Side-chain chemistry of a nanobody against bacterial thymidylate synthase

How can a binder cover a surface where oily and charged groups lie side by side? On this bacterial thymidylate synthase, the site spans a helix and neighbouring strands, mixing aromatic rings and leucines with amides, carboxylates and exposed backbone. Burying nonpolar surface is generally favorable, but a polar group that loses its water needs another partner.

Target sequence: MIELTTKIVQTPEILAASVDDETMAMDLESNNYYGMGRVGSHIWELLEQPLTIVELCSTLQKKFEVDSETCQRDVLPFVQQLVDEKLVRIVKA

Starting nanobody: QLQLVESGGGLVQAGGSMRLSCAASRNTIHDEVGWHRQAPGKQRELVAKIDGDRTDYADSVKGRFTISRDNTKNTVYLQMNSLKVEDTAVYYCAATLLYLYTTYWGQGTQVTVSS

Predicted starting complex, target first:
């Protein structure tokens, strides 16, 4: 389980494209396809660079009306699913 | 990625009971997990699903089938009671990732209900 201070970043081998503010991603090794909605697409794009959940939420709050606690609680399970599917990877501190 | 393995199928007499198991390769607490079935010559249909604590059932199985989850074993169960011949089908476990719009399927387990 990742924590609020765990750094995560996109896995380099994932192909992704934006369509109408949504993202489609493909894992070339598994040939699995994934879709992400509008908010998930923003998170995915931000993860081109290593970030924590706290840092992600600080940036998201610039575009969305949400407090830090709510953002962190809602974003954590989404990022955990990205890790579980190996779409992102954990960066050691 | 996520792997699902069904077990528990077989031959059962009408009126009998059977429990199917769907073992997942990781916890599915953030996924919608369901049982589908496909009888010969018919379209695959949803039988039951569980999403968190919420369950939903096809009308044809309400009161007879119960879906449940044991997160400590990464397993979802389908308890089937009062079985009928028309319940004969291949039963598939499916998990839909809530945030990534992907569905993983198991290989299926045959359930045959004899009169």
């Amino acid at each position: 389980m990742i924590e609020l201070t765990t750094k995560i970043v996109q896995t380099p081998e994932i192909l992704a494209a934006s369509v109408d503010d949504e993202t489609m991603a493909m894992d070339l090794e598994s040939n699995n396809y994934y879709g992400m909605g509008r908010v998930g697409s923003h998170i995915w794009e931000l993860l081109e660079q290593p970030l924590t959940i706290v840092e992600l939420c600080s940036t998201l709050q610039k575009k969305f009306e949400v407090d830090s606690e709510t953002c962190q609680r809602d974003v954590l399970p989404f990022v955990q699913q990205l890790v579980d599917e190996k779409l992102v990877r954990i960066v050691k501190a | 990625q996520l792997q699902l393995v069904e077990s528990g199928g077989g031959l059962v007499q009408a009126g009998g009971s059977m429990r199917l198991s769907c073992a997942a390769s990781r916890n599915t607490i953030h996924d919608e997990v369901g049982w589908h079935r496909q009888a010969p010559g018919k379209q695959r249909e949803l039988v039951a699903k569980i999403d968190g604590d919420r369950t939903d059932y096809a009308d044809s199985v309400k009161g007879r089938f119960t879906i449940s989850r044991d997160n400590t074993k990464n397993t979802v169960y389908l308890q089937m009671n009062s079985l009928k011949v028309e319940d004969t089908a291949v039963y598939y476990c499916a998990a839909t990732l809530l945030y990534l719009y992907t569905t993983y399927w198991g290989q299926g387990t045959q359930v045959t209900v004899s009169s």

Numbering runs sequentially along each chain and follows no antibody scheme. The nanobody meets the target mainly through its third binding loop, CDR3, with further contacts from its first, CDR1, and its amino terminus. All structures and binding effects here come from computation rather than measurement. Each variant is built on the running best, initially the starting nanobody, and compared with it.

1. Q: What does T102P do in CDR3? A: It brings a large predicted loss. The binder's T102 lies against target Y34 and hydrogen-bonds to the backbone of Y33, while the proline variant has no reliable modelled placement. Proline lacks both the hydroxyl and the backbone NH, and it restricts loop shape; any of these could matter.

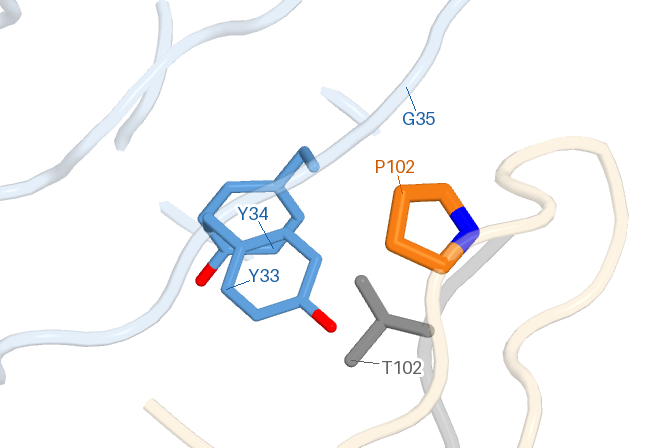
T102P is shown beside target Y33, Y34 and G35, with the old side chain gray, the new one orange and target residues blue. These views use one predicted model apiece and draw its polar contacts as dashes; the description keeps to bonds found in a majority of the models.

2. Q: How does Y99V+L100F fare, at adjacent CDR3 positions? A: The predicted loss is large. In the running best, Y99 rests on target P77, F78 and Q81, while L100 fits between helix and strand, among target Y34, M36, Q81, L82, E85 and L87. The new contacts are uncertain. Valine may cover too little or phenylalanine may crowd its neighbours, but the pair cannot tell us which.

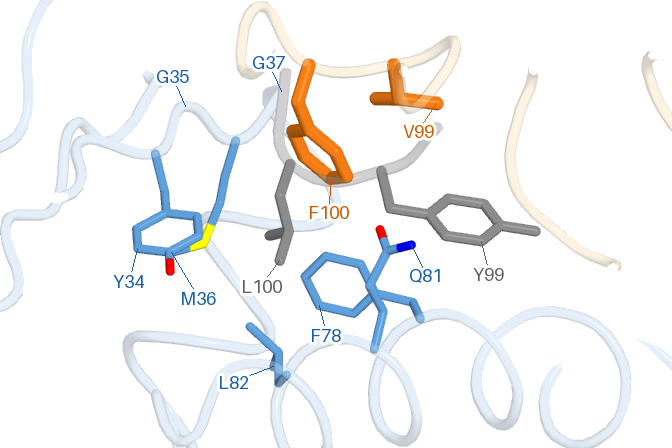
Y99V+L100F is laid onto the earlier design's pose, near target Y34, M36, F78, Q81 and L82.

3. Q: What follows from L97F+Y104F, both in CDR3? A: A predicted loss follows. The binder's L97 touches target Q81 and E85, and its Y104 hydrogen-bonds to target N32, Y34 and E85. Phenylalanine adds bulk at the first position and removes the hydroxyl at the second. Either could be responsible, and the model leaves the new arrangement unresolved.

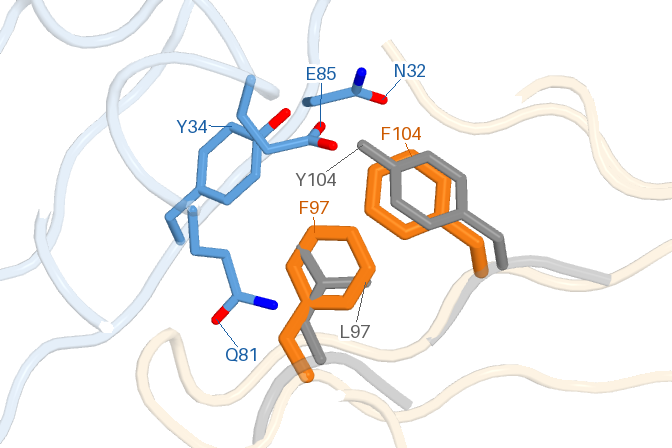
L97F+Y104F appears with target N32, Y34, Q81 and E85.

4. Q: Where does the CDR3 pair Y101V+Y104H land? A: It is predicted to be about level, so the running best stays. Valine gives up Y101's contacts with target M36 and G37, but still touches G35 and pairs with its backbone. Histidine keeps the hydrogen bond to target E85 while dropping those to N32 and Y34. Nearby, binder L100 trades its backbone bond with target G35 for one with Q81 and leaves L87. Neither tyrosine seems indispensable in this combination, perhaps because bonds to G35 and E85 survive.

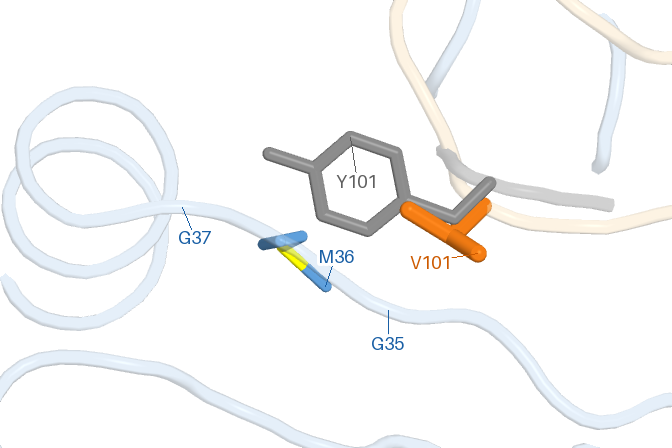
Y101V is drawn alongside target G35, M36 and G37.

5. Q: And Y104S alone? A: This gives a predicted loss. The binder's tyrosine lies against target E85 and bonds with it, N32 and Y34; the serine variant cannot be placed with confidence. Serine also carries a hydroxyl, so the likely shortfall is in reach and ring surface.

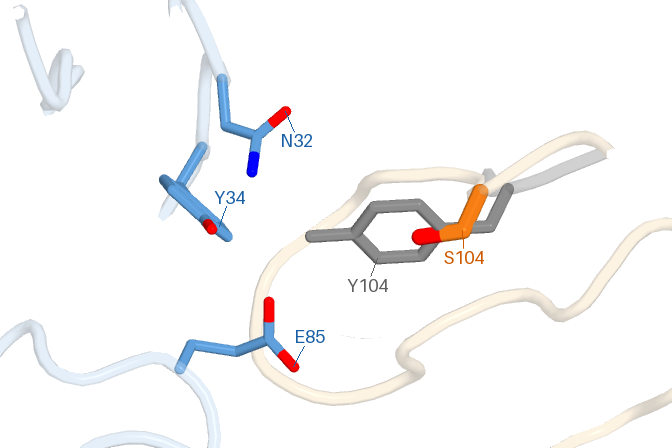
Y104S is seen with target N32, Y34 and E85.

6. Q: What happens with R26L+Y101A, spanning CDR1 and CDR3? A: A large loss is predicted. Leucine cannot form the salt bridge from binder R26 to target E85, and alanine lacks the ring and hydroxyl that Y101 lays along target G35, M36 and G37. No dependable structure emerges, and the cost cannot be divided between the replacements.

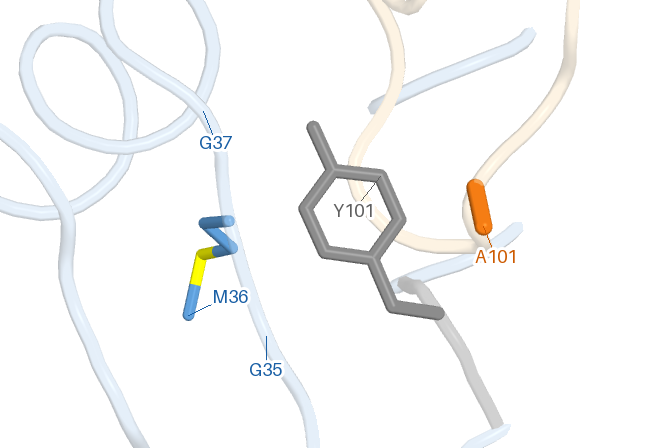
Y101A is pictured beside target G35, M36 and G37.

7. Q: How about Y99V+Y104R in CDR3? A: The pair suffers a large predicted loss. It removes the binder's ring from target P77 and F78, and also the tyrosine that bonds to N32, Y34 and E85. Arginine could in principle pair with E85, but no trustworthy pose supports this. Both variants containing Y99V fare badly, which casts suspicion on it without isolating it.

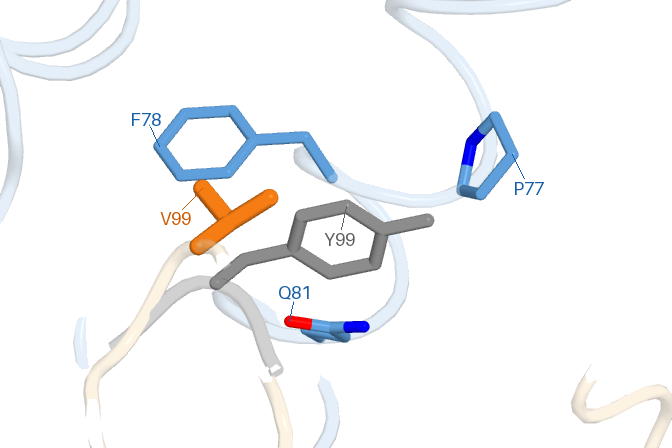
Y99V is shown with target P77, F78 and Q81.

8. Q: What is the effect of L97Q in CDR3? A: It produces a large predicted loss. The binder's leucine sits against target Q81 and E85, whereas glutamine's contacts remain undetermined. Those target residues have polar tips but hydrocarbon stems. Leucine probably packs on the stems, where an amide would be costly to bury.

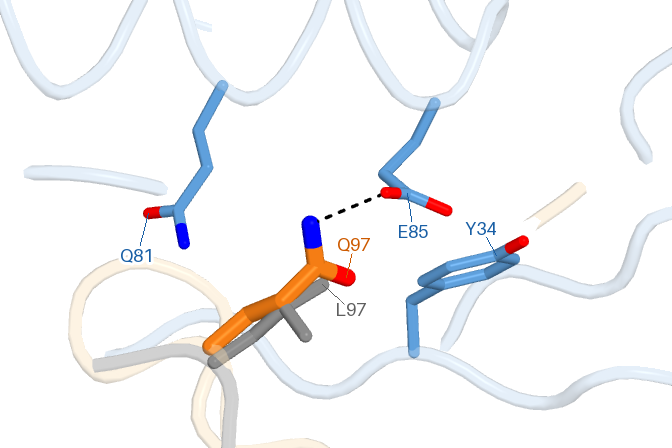
L97Q appears near target Y34, Q81 and E85.

9. Q: How does L100T, in the middle of CDR3, compare? A: The prediction is a loss. The binder's L100 reaches the nonpolar side chains of target Y34, M36, L82 and L87, and its backbone pairs with G35. Threonine could still offer that backbone bond, but is shorter and more polar, so it probably fills the space less well. Its actual placement is unclear.

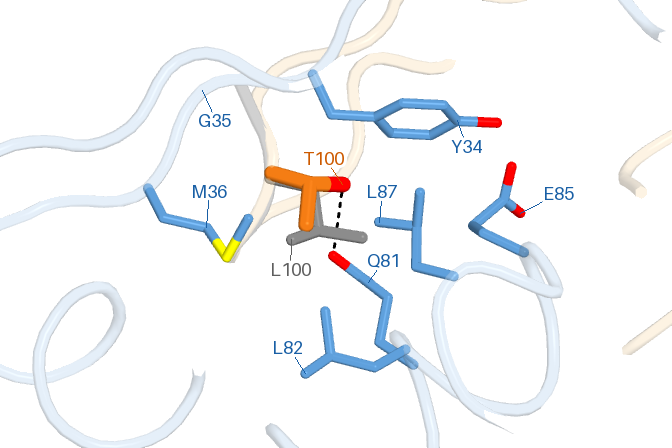
L100T is drawn among target Y34, G35, M36, L82 and L87.

10. Q: What comes of L97A? A: A large predicted loss results. Alanine cuts away most of the side chain that meets target Q81 and E85, and the model settles on no convincing complex. Since alanine adds no polar group, being nonpolar appears insufficient here; the side chain must also reach.

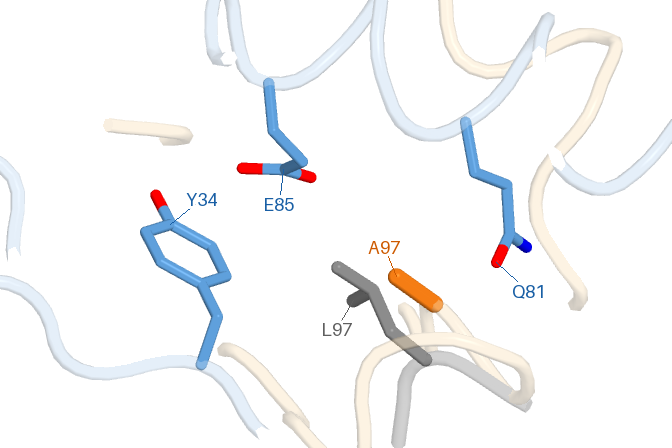
L97A is seen beside target Y34, Q81 and E85.

11. Q: Where does H30Y+Y104N, in CDR1 and CDR3, stand? A: It registers a predicted loss. The binder's H30 has no consistent target contact in the running best, while Y104 bonds to target N32, Y34 and E85. The variant's geometry is uncertain. Asparagine may be too short, as inferred for serine, though H30Y could also contribute.

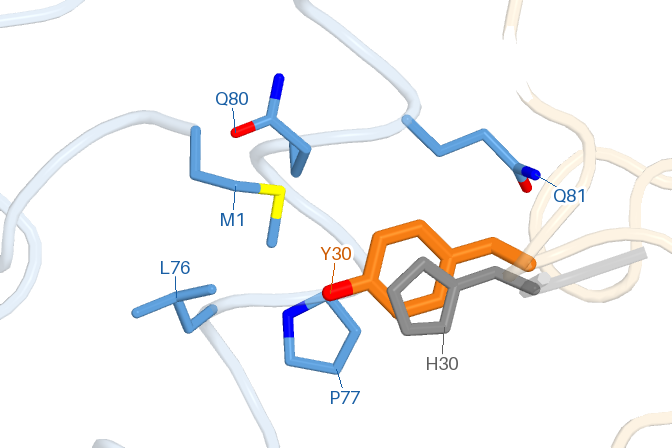
H30Y is pictured with target L76, P77, Q80 and Q81.

12. Q: What does Y99H+Y101L do to CDR3's performance? A: The computed loss is large. Histidine offers a smaller, more polar ring to target P77 and F78, and leucine cannot reproduce tyrosine's hydrogen bond to the backbone of target G37. No firm new contacts are available. The tolerance of valine at binder position 101 in variant 4 points tentatively toward Y99H.

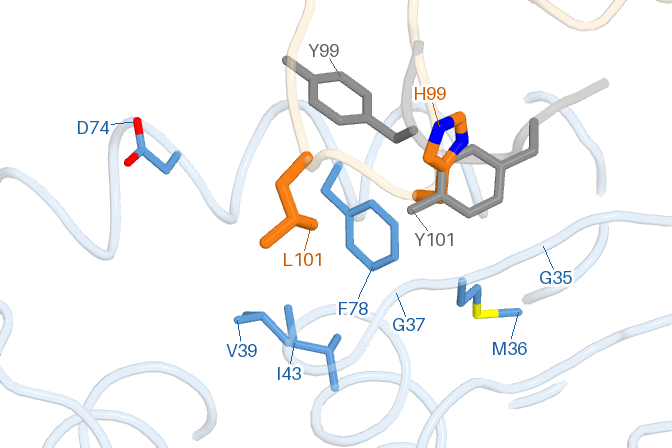
Y99H+Y101L is shown with target residues including G35, M36, G37 and F78.

13. Q: And the CDR3 neighbours L100N+Y101Q? A: Together they incur a large predicted loss. Amides replace both the leucine lodged between the target's helix and strand and the ring lying along target G35 to G37, leaving the binding geometry in doubt. A penalty for polarity at binder position 100 would agree with L100T, although glutamine's share is unknown.

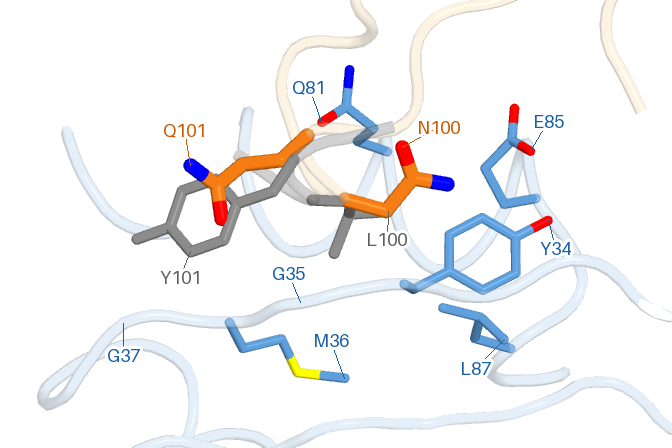
L100N+Y101Q is laid onto the earlier design's pose, near target Y34, G35, M36, G37 and L87.

14. Q: What happens with T102I in CDR3? A: It yields a large predicted gain and becomes the running best. Isoleucine gives up threonine's hydrogen bond to the backbone of target Y33, keeps contact with Y34 and adds contact with N32. Elsewhere, binder R26 gains a salt bridge to target D84 and binder H30 meets target P77, while binder Y99 loses its backbone hydrogen bond to target Q81. Isoleucine retains threonine's branching and, unlike proline, its backbone NH. Its extra nonpolar surface plausibly seats the loop well enough to outweigh the lost bonds.

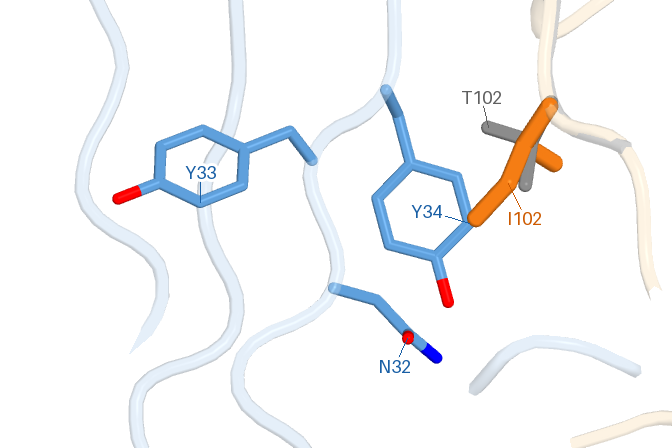
T102I appears beside target N32, Y33 and Y34.

15. Q: With T102I carried forward, what does L97V do? A: It causes a large predicted loss. The binder's L97 packs against target Q81 and E85, but the valine variant has no well-defined binding position. Valine is a carbon shorter and branches nearer the backbone. Taken with glutamine and alanine, this suggests that leucine's length and shape matter alongside its oiliness.

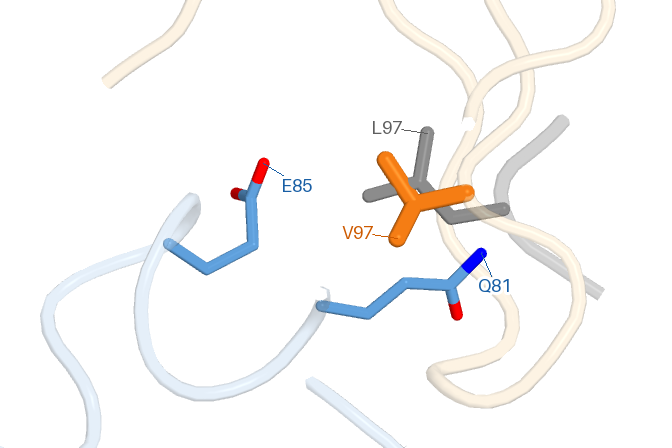
L97V is drawn with target Q81 and E85.

16. Q: How does D31T+Y101R, in CDR1 and CDR3, fare on the same background? A: It earns a predicted gain and becomes the running best. Arginine keeps tyrosine's contact with target G35, gives up M36 and the bond to G37, and forms a salt bridge with E22. Threonine only grazes target Q81, to which binder D31 hydrogen-bonds. Meanwhile binder H30 gains a backbone hydrogen bond to Q81, and binder L100 loses touch with target M36. The salt bridge is an attractive explanation, but removing a negative charge near an acidic target may also help, and neither replacement is tested alone.

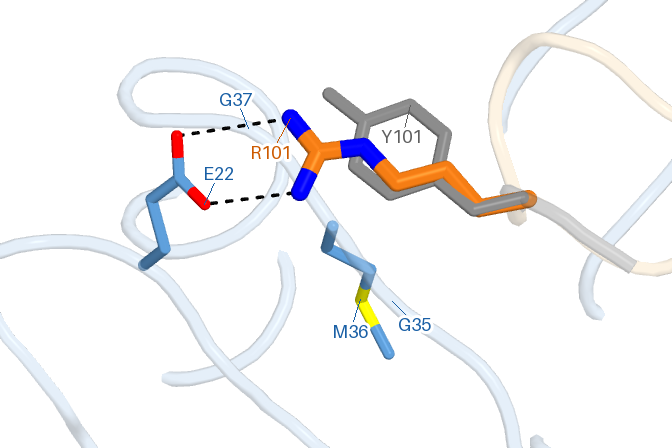
Y101R is seen with target E22, G35, M36 and G37.

The overall best is variant 16, carrying D31T+Y101R+T102I. It shows a large predicted gain over the start, and its interface is modelled with moderate confidence.

Final nanobody: QLQLVESGGGLVQAGGSMRLSCAASRNTIHTEVGWHRQAPGKQRELVAKIDGDRTDYADSVKGRFTISRDNTKNTVYLQMNSLKVEDTAVYYCAATLLYLRITYWGQGTQVTVSS

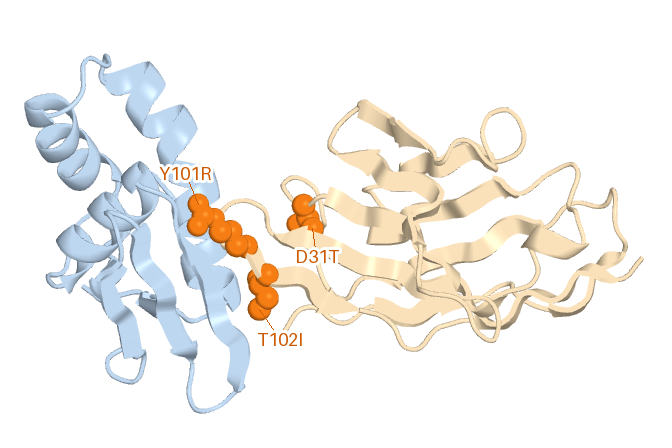
The whole final complex is shown with the target pale blue, the binder pale orange and side chains that differ from the start as orange spheres.

What, then, does this target want from a binder? The predictions favor a nonpolar core in CDR3. Leucine at binder position 97 lies against target Q81 and E85, leucine at 100 fills the space between helix and strand while pairing with the G35 backbone, and isoleucine at 102 covers target N32 and Y34. Tyrosine at 99, over target P77 and F78, also appears worth keeping, although that evidence comes only from paired replacements.

Around this core, the predictions favor partners for the target's carboxylates: binder R26 for D84 and E85, binder R101 (accompanied by T31) for E22, and a hydrogen-bonding ring at 104 for E85. Tyrosine serves there, and histidine is tolerated in one combination. They disfavor shorter or polar side chains at 97 and 100, proline at 102 and serine at 104. A polar target residue does not always call for a polar partner, and in these models a well-fitted hydrocarbon can be worth more than the hydrogen bond it displaces.